User: The target is a bacterial GIY-YIG domain-containing protein.

Target sequence: MSWFVYIVECCDETLYCGITCDIARRLNEHNGTLSGGAKYTASRRPVRLVASAEVESRAEAARIEARIKKLPKRKKLNFIASLKQI

Starting minibinder: NEENLSPEELLEKMRRTFASMRRRMRRRGARGDLFRRLDEDEAEGARRLERLIAEGAPVEEVRAAAQEAYYQMADVEIAVVNQ

This is the structural model for those sequences.
Amino acid sequence: MSWFVYIVECCDETLYCGITCDIARRLNEHNGTLSGGAKYTASRRPVRLVASAEVESRAEAARIEARIKKLPKRKKLNFIASLKQI
Amino acid sequence: NEENLSPEELLEKMRRTFASMRRRMRRRGARGDLFRRLDEDEAEGARRLERLIAEGAPVEEVRAAAQEAYYQMADVEIAVVNQ
């Protein structure tokens, strides 16, 4: 099972970082075409995907998500982009 | 939200959503094959919704068909981000 860390941009240009095993389903949840989104993104729809990275496990995805959440906005995208290099 | 939309409103929202995605893809310089995929997905989704609406299908079926189209659009969006 593949795990992903992703970042979406909300309509107010703020960023939301999350983890999922299915980015397509999660995007639809955030935008309200499926139930199960997040309160933050629901009040800031539409959201769009701006970055994602596949990671080895759910535990690693959670660690990376926590790291990204502590970064200032401008550094979040650079950090997740660096994860795509082996 | 989509629970309260009529079948015709669901189709209109689907078309607006695809148009918005197309605009974002232009700004990102998406490859031409990804635009073709998006256009094909929109056309297939629109045909399905139009058929269901013409048949008087329950709104739940129209909503499910729109959700399939959104799933296909999200796959294009992922491909654009990762190109």
């Amino acid at each position: 099972m593949s795990w992903f860390v992703y970042i979406v941009e909300c309509c107010d240009e703020t960023l939301y970082c999350g983890i999922t095993c299915d980015i397509a389903r999660r995007l639809n949840e955030h935008n309200g075409t499926l139930s199960g989104g997040a309160k933050y993104t629901a009040s800031r729809r539409p959201v769009r995907l701006v970055a994602s990275a596949e990671v080895e496990s759910r535990a690693e995805a959670a660690r990376i998500e926590a790291r990204i959440k502590k970064l200032p906005k401008r550094k979040k995208l650079n950090f997740i982009a660096s994860l795509k290099q082996i | 939200n989509e629970e309260n939309l009529s079948p015709e409103e669901l189709l209109e929202k689907m078309r607006r959503t695809f148009a918005s995605m197309r605009r974002r893809m232009r700004r990102r310089g998406a490859r031409g094959d990804l635009f073709r995929r998006l256009d094909e997905d929109e056309a297939e989704g629109a045909r399905r919704l139009e058929r269901l609406i013409a048949e008087g299908a329950p709104v739940e079926e129209v909503r499910a068909a729109a959700q399939e189209a959104y799933y296909q659009m999200a796959d294009v969006e992922i491909a654009v981000v990762n190109q």

All structures and binding effects here are computed, and only experiments could confirm them.

What happens in the first round, with E2Y and V81T?

Advisor: Predicted binding is greatly reduced. The binder's Glu2, in a loop, only grazes target Thr33, while its Val81, in helix 3, rests against target Leu49, Val50 and Ala51. Threonine brings a hydroxyl to that nonpolar patch, but the variant has no reliable pose, and either replacement could be responsible. The starting design remains the running best.

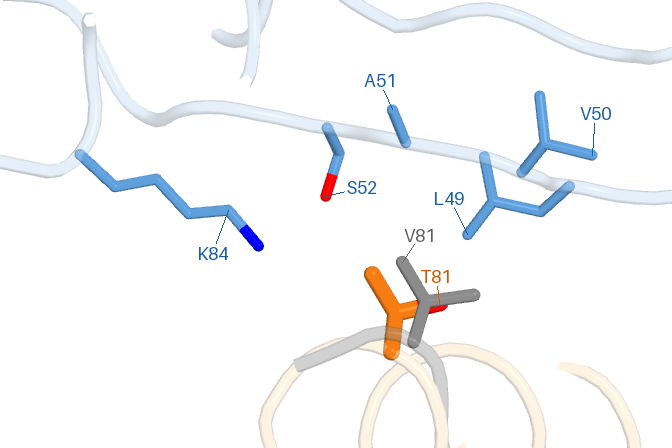
V81T, overlaid on the earlier pose, is shown near target Leu49, Val50 and Ala51, with the old side chain gray, the new one orange and target residues blue. In every panel, a dashed line is a polar contact in that particular model; the text goes by what most predictions agree on, which may be fewer bonds.

User: What about E2L?

Advisor: The modelled interaction gets stronger, making this the running best. Leucine packs against target Thr33, whose methyl group may suit it better than a charged glutamate. Elsewhere, binder Arg24 gains a hydrogen bond to the backbone of target Leu49, and binder Gln67 loses its packing against Thr33.

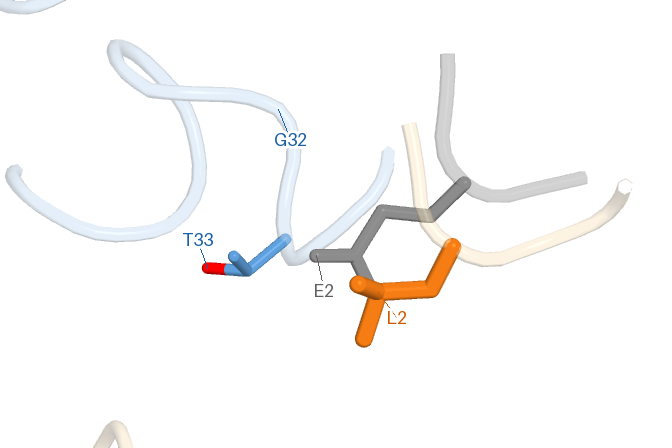
E2L is shown with target Gly32 and Thr33.

User: And Y71N, in helix 3?

Advisor: Predicted binding falls sharply, so Tyr71 stays. This binder tyrosine hydrogen-bonds to target Asp22 and lies against Asp22, Ala24 and Arg25. Asparagine only brushes target Ala24 and Asn28, and binder Arg24 loses its new bond. The short amide probably cannot match the ring's reach or surface.

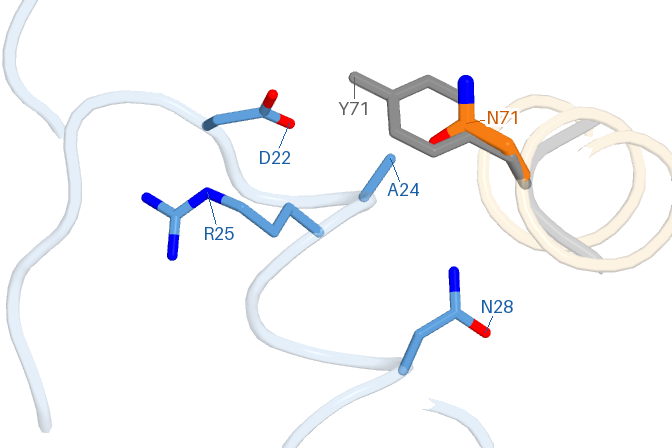
Y71N is shown with target Asp22, Ala24, Arg25 and Asn28.

User: How does N82D fare, near the end of that helix?

Advisor: The modelled interaction is much weaker, and Asn82 is kept. The binder's asparagine hydrogen-bonds to target Lys84, and aspartate turns this into a salt bridge. That looks favorable, so the contacts do not explain the loss. One possibility is that shedding water from the charged group costs more than the pairing returns.

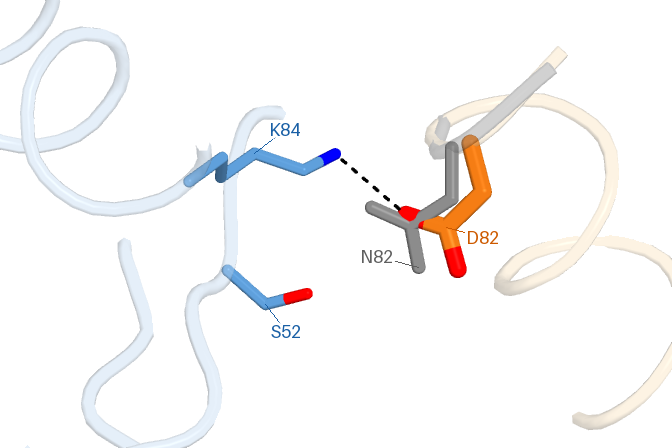
N82D is shown with target Ser52 and Lys84.

User: What does Y71D do?

Advisor: It reduces predicted binding heavily and is discarded. No dependable pose emerges. Aspartate removes the binder's ring and puts a negative charge near target Asp22, the tyrosine's hydrogen-bond partner, and both effects could hurt.

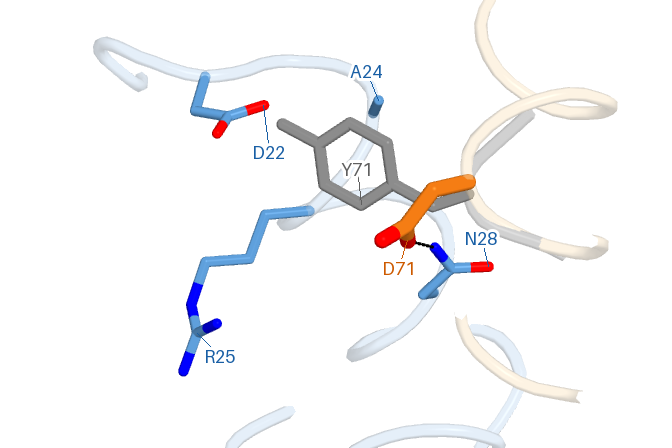
Y71D is shown with target Asp22, Ala24, Arg25 and Asn28.

User: What about N1S with A74S?

Advisor: Predicted binding is greatly improved, and both enter the running best. Binder residue 1 skims target Gly32 before and after. In helix 3, Ser74 keeps alanine's packing against target Ala24 and adds a hydrogen bond to target Asn28, although binder Arg24 loses its bond to the target's Leu49 backbone. A small hydroxyl reaching a polar neighbor is a plausible source of the gain, but neither replacement is tested alone.

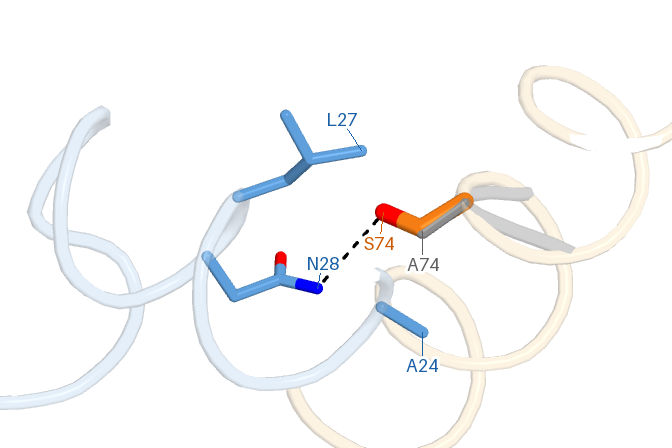
A74S is shown with target Ala24, Leu27 and Asn28.

User: And R24Q with R28M, both in helix 1?

Advisor: The modelled interaction becomes far weaker, so both arginines stay. Binder Arg24 packs against target Arg48, while binder Arg28 lightly touches target Leu49 and Val50. Removing positive charge near Arg48 might seem helpful, yet the variant has no trustworthy pose to show what goes amiss or which replacement causes it.

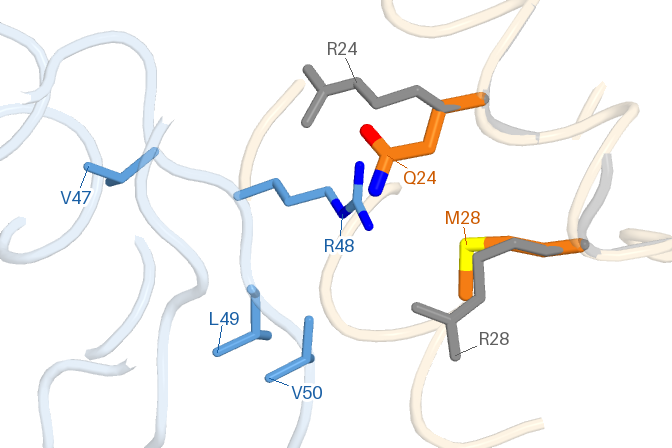
R24Q and R28M, overlaid on the earlier pose, are shown with target Val47, Arg48, Leu49 and Val50.

User: How does D75L turn out?

Advisor: Predicted binding is improved, and Leu75 joins the running best. The binder's Asp75, in helix 3, hardly reaches target Ala24, whereas leucine packs against it. Alanine's methyl group offers a carboxylate nothing to bond with, so a nonpolar neighbor probably suits it better.

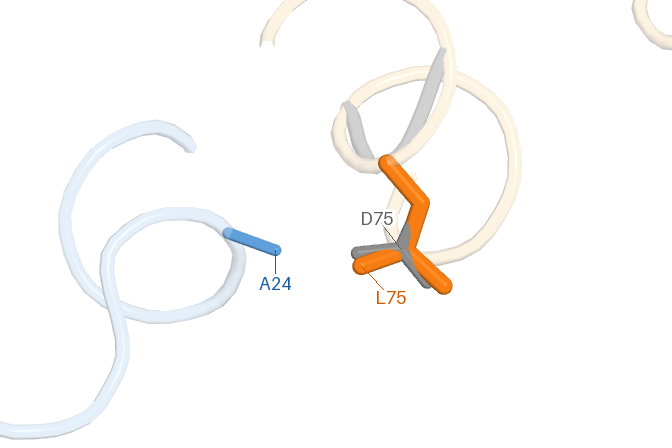
D75L is shown with target Ala24.

User: What happens with Y70S, also in helix 3?

Advisor: Predicted binding is essentially unchanged, and the running best keeps Tyr70. The binder's ring packs against target Thr33, while serine instead hydrogen-bonds to target Asn28. Binder Gln67 regains its packing on Thr33, and binder Asn82 adds a bond to target Ser52. These gains may offset the missing ring.

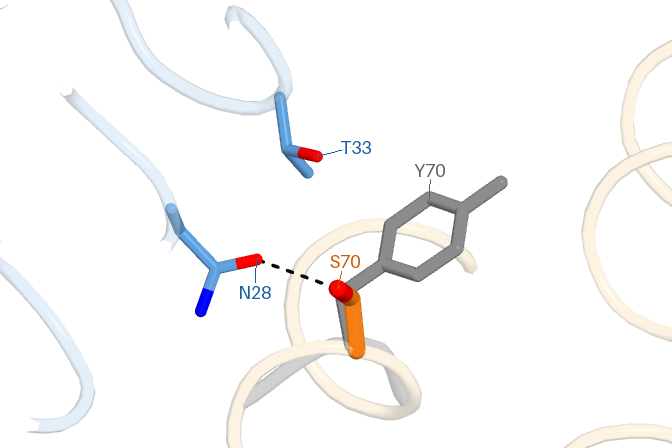
Y70S is shown with target Asn28 and Thr33.

User: And L75S with N82L?

Advisor: Together they make the modelled interaction much weaker, and neither is kept. Serine offers target Ala24 less nonpolar surface than binder Leu75 does, and a leucine side chain cannot reproduce binder Asn82's hydrogen bond to target Lys84. Either loss could matter, and the variant's placement is too uncertain to say more.

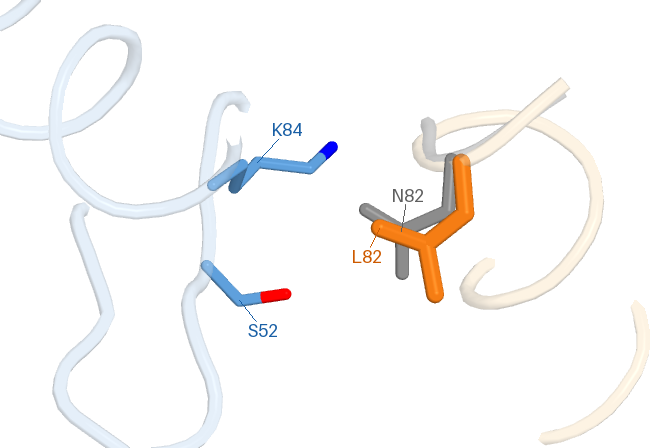
N82L, overlaid on the earlier pose, is shown with target Ser52 and Lys84.

User: What comes of S74E with V81D?

Advisor: A large drop in predicted binding leaves the running best as it is. Binder Ser74 sits against target Ala24 and bonds to Asn28, where glutamate may be too long. Binder Val81 covers target Leu49 and Ala51, an unpromising setting for a charge. With both replaced and no reliable pose, these remain guesses.

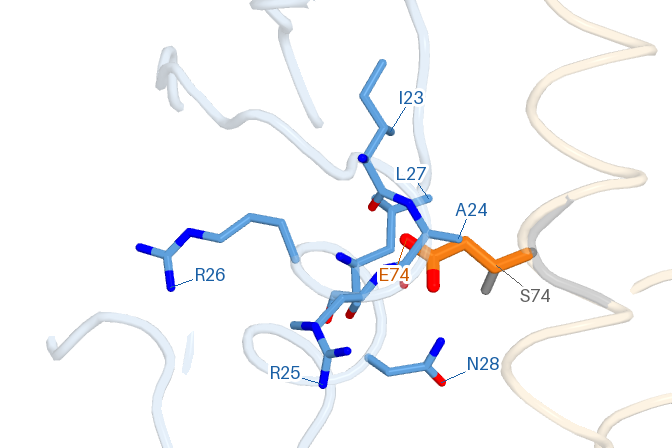
S74E, overlaid on the earlier pose, is shown with target Ile23 through Asn28.

User: What about Y71R with L75Q?

Advisor: Predicted binding is strongly reduced, and the pair is dropped. Binder Arg71 could in principle pair with target Asp22, but it merely grazes target Ala24 and Asn28, giving up the tyrosine's hydrogen bond and packing. Binder Gln75 still packs against Ala24. The earlier replacements at 71 make the lost tyrosine the likelier cause, though glutamine may contribute.

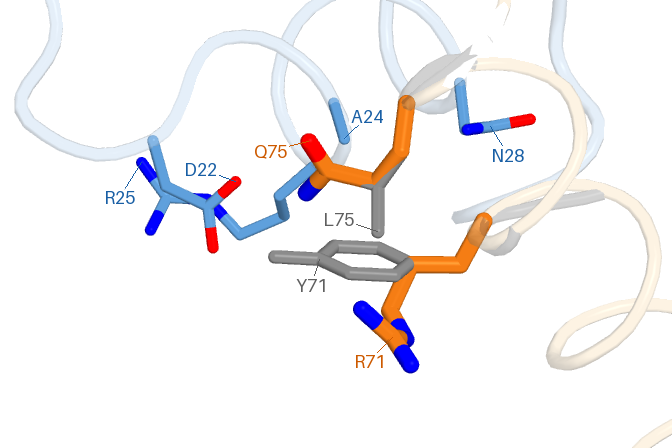
Y71R and L75Q are shown with target Asp22, Ala24, Arg25 and Asn28.

User: How does E77R, in helix 3, compare?

Advisor: The modelled interaction is far weaker, so Glu77 remains. This binder glutamate packs against Leu49 on a target strand and hydrogen-bonds to its backbone. Arginine's side chain cannot accept a hydrogen bond as glutamate's does, and it would bring positive charge near target Arg48. Both explanations are inferences, since the variant cannot be placed with confidence.

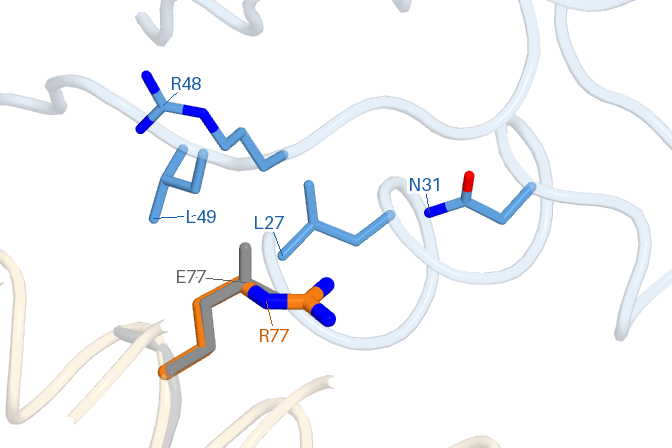
E77R, overlaid on the earlier pose, is shown with target Leu27, Asn31, Arg48 and Leu49.

User: And R24W with Y70H?

Advisor: Predicted binding holds about level, and neither is carried forward. Binder Trp24 packs against target Arg48, as the arginine does. Binder His70 keeps the contact with target Thr33, and its backbone hydrogen-bonds to target Asn28. The binder's Ser20 and Met21 also engage Arg48, while its Val81 loses touch with target Ala51. Arginine thus seems dispensable at 24, at least in this combination.

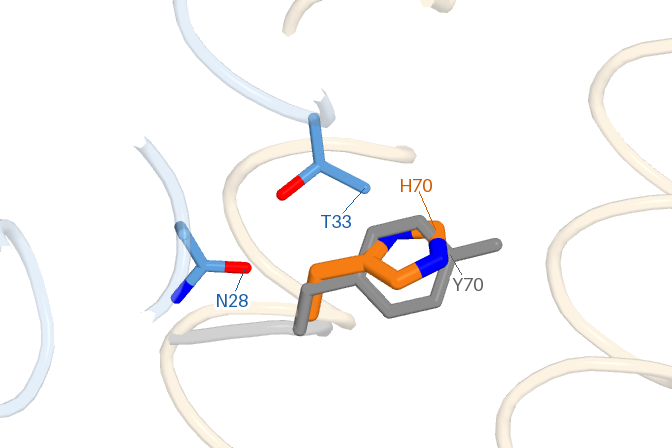
Y70H is shown with target Asn28 and Thr33.

User: What does N82Y do?

Advisor: It weakens the modelled interaction greatly, and Asn82 stays. The binder shifts, with Tyr82 packing against target Leu27 and bonding to the backbone of target Leu49 instead of to Lys84. Binder Arg24 loses its packing on target Arg48, and binder Val81 leaves target Ala51. The ring's new contacts apparently do not repay the disturbance.

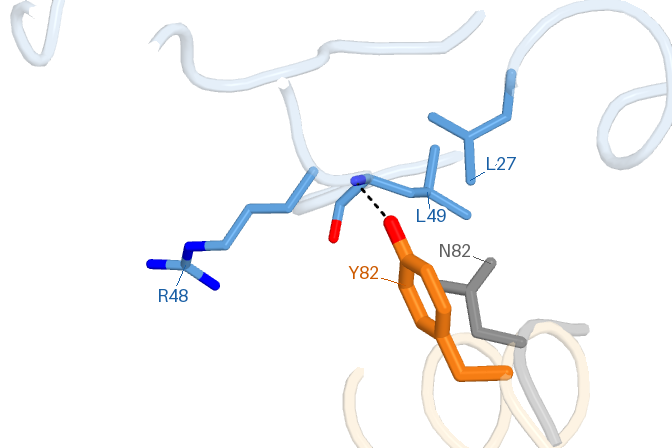
N82Y is shown with target Leu27, Arg48 and Leu49, with the old binder overlaid on the new pose.

User: What about L2V with I78N?

Advisor: Predicted binding is much reduced, so both are set aside. Binder Ile78, in helix 3, packs against target Ile23, Ala24 and Leu49, a hydrophobic cluster that would probably suit asparagine poorly. Valine also shortens the binder's Leu2, which contacts target Thr33. No credible pose emerges, and the two effects cannot be separated.

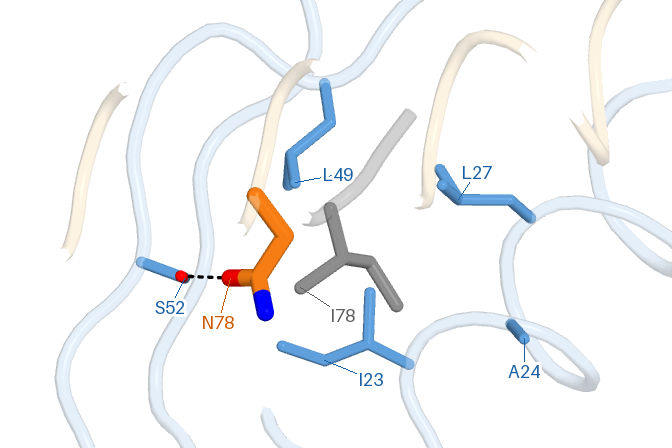
I78N is shown with target Ile23, Ala24, Leu27, Leu49 and Ser52.

User: And E60A with Y70H?

Advisor: There is no real change in predicted binding, and the running best stands. Binder position 60, in helix 3, makes no lasting target contact as either residue, and His70 packs against target Thr33 as tyrosine does. Binder Arg24 and Asn82 gain hydrogen bonds to the target's Leu49 backbone and Ser52, respectively, without evident benefit.

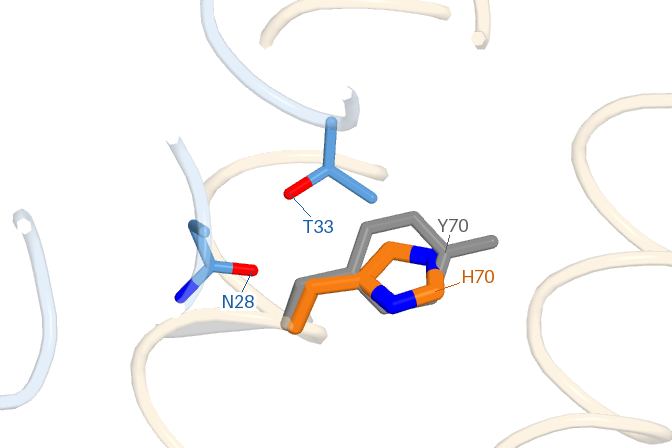
Y70H is shown with target Asn28 and Thr33.

User: Which design is best overall?

Advisor: It is the one carrying N1S, E2L, A74S and D75L. Its predicted binding is greatly improved over the start, and its interface is modelled with confidence.

Final sequence: SLENLSPEELLEKMRRTFASMRRRMRRRGARGDLFRRLDEDEAEGARRLERLIAEGAPVEEVRAAAQEAYYQMSLVEIAVVNQ

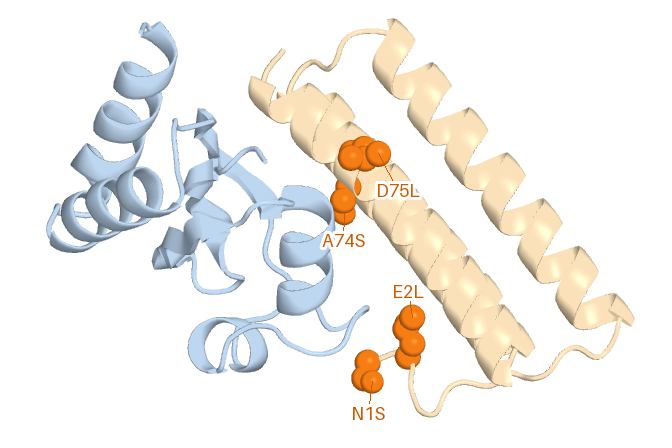
The final complex is shown with the target pale blue, the binder pale orange and the side chains that differ from the start as orange spheres.

User: What does this target want from a binder?

Advisor: The predictions favor an interface carried by helix 3, with nonpolar packing bordered by specific hydrogen bonds. The clearest preferences on the binder are Tyr71, covering target Ala24 and Arg25 and bonding to Asp22; Glu77, bonding to the target's Leu49 backbone; and the neutral amide of Asn82, facing target Lys84. Leucine is favored over the original acidic residues at binder position 2, against target Thr33, and at 75, against target Ala24.

Paired replacements give less certain support to a small hydroxyl at binder position 74, reaching target Asn28, and to branched hydrophobic side chains at 78 and 81, covering target Ile23, Leu49 and Ala51. Binder position 70 is more forgiving, accepting serine and, in combinations, histidine.

The predictions argue against replacing the binder's Tyr71 with a short polar or charged residue, reversing the charge at 77, or putting an acid or a bulky ring at 82. More tentatively, they discourage polar residues at 78 and 81, and swapping Arg24 and Arg28 together for glutamine and methionine.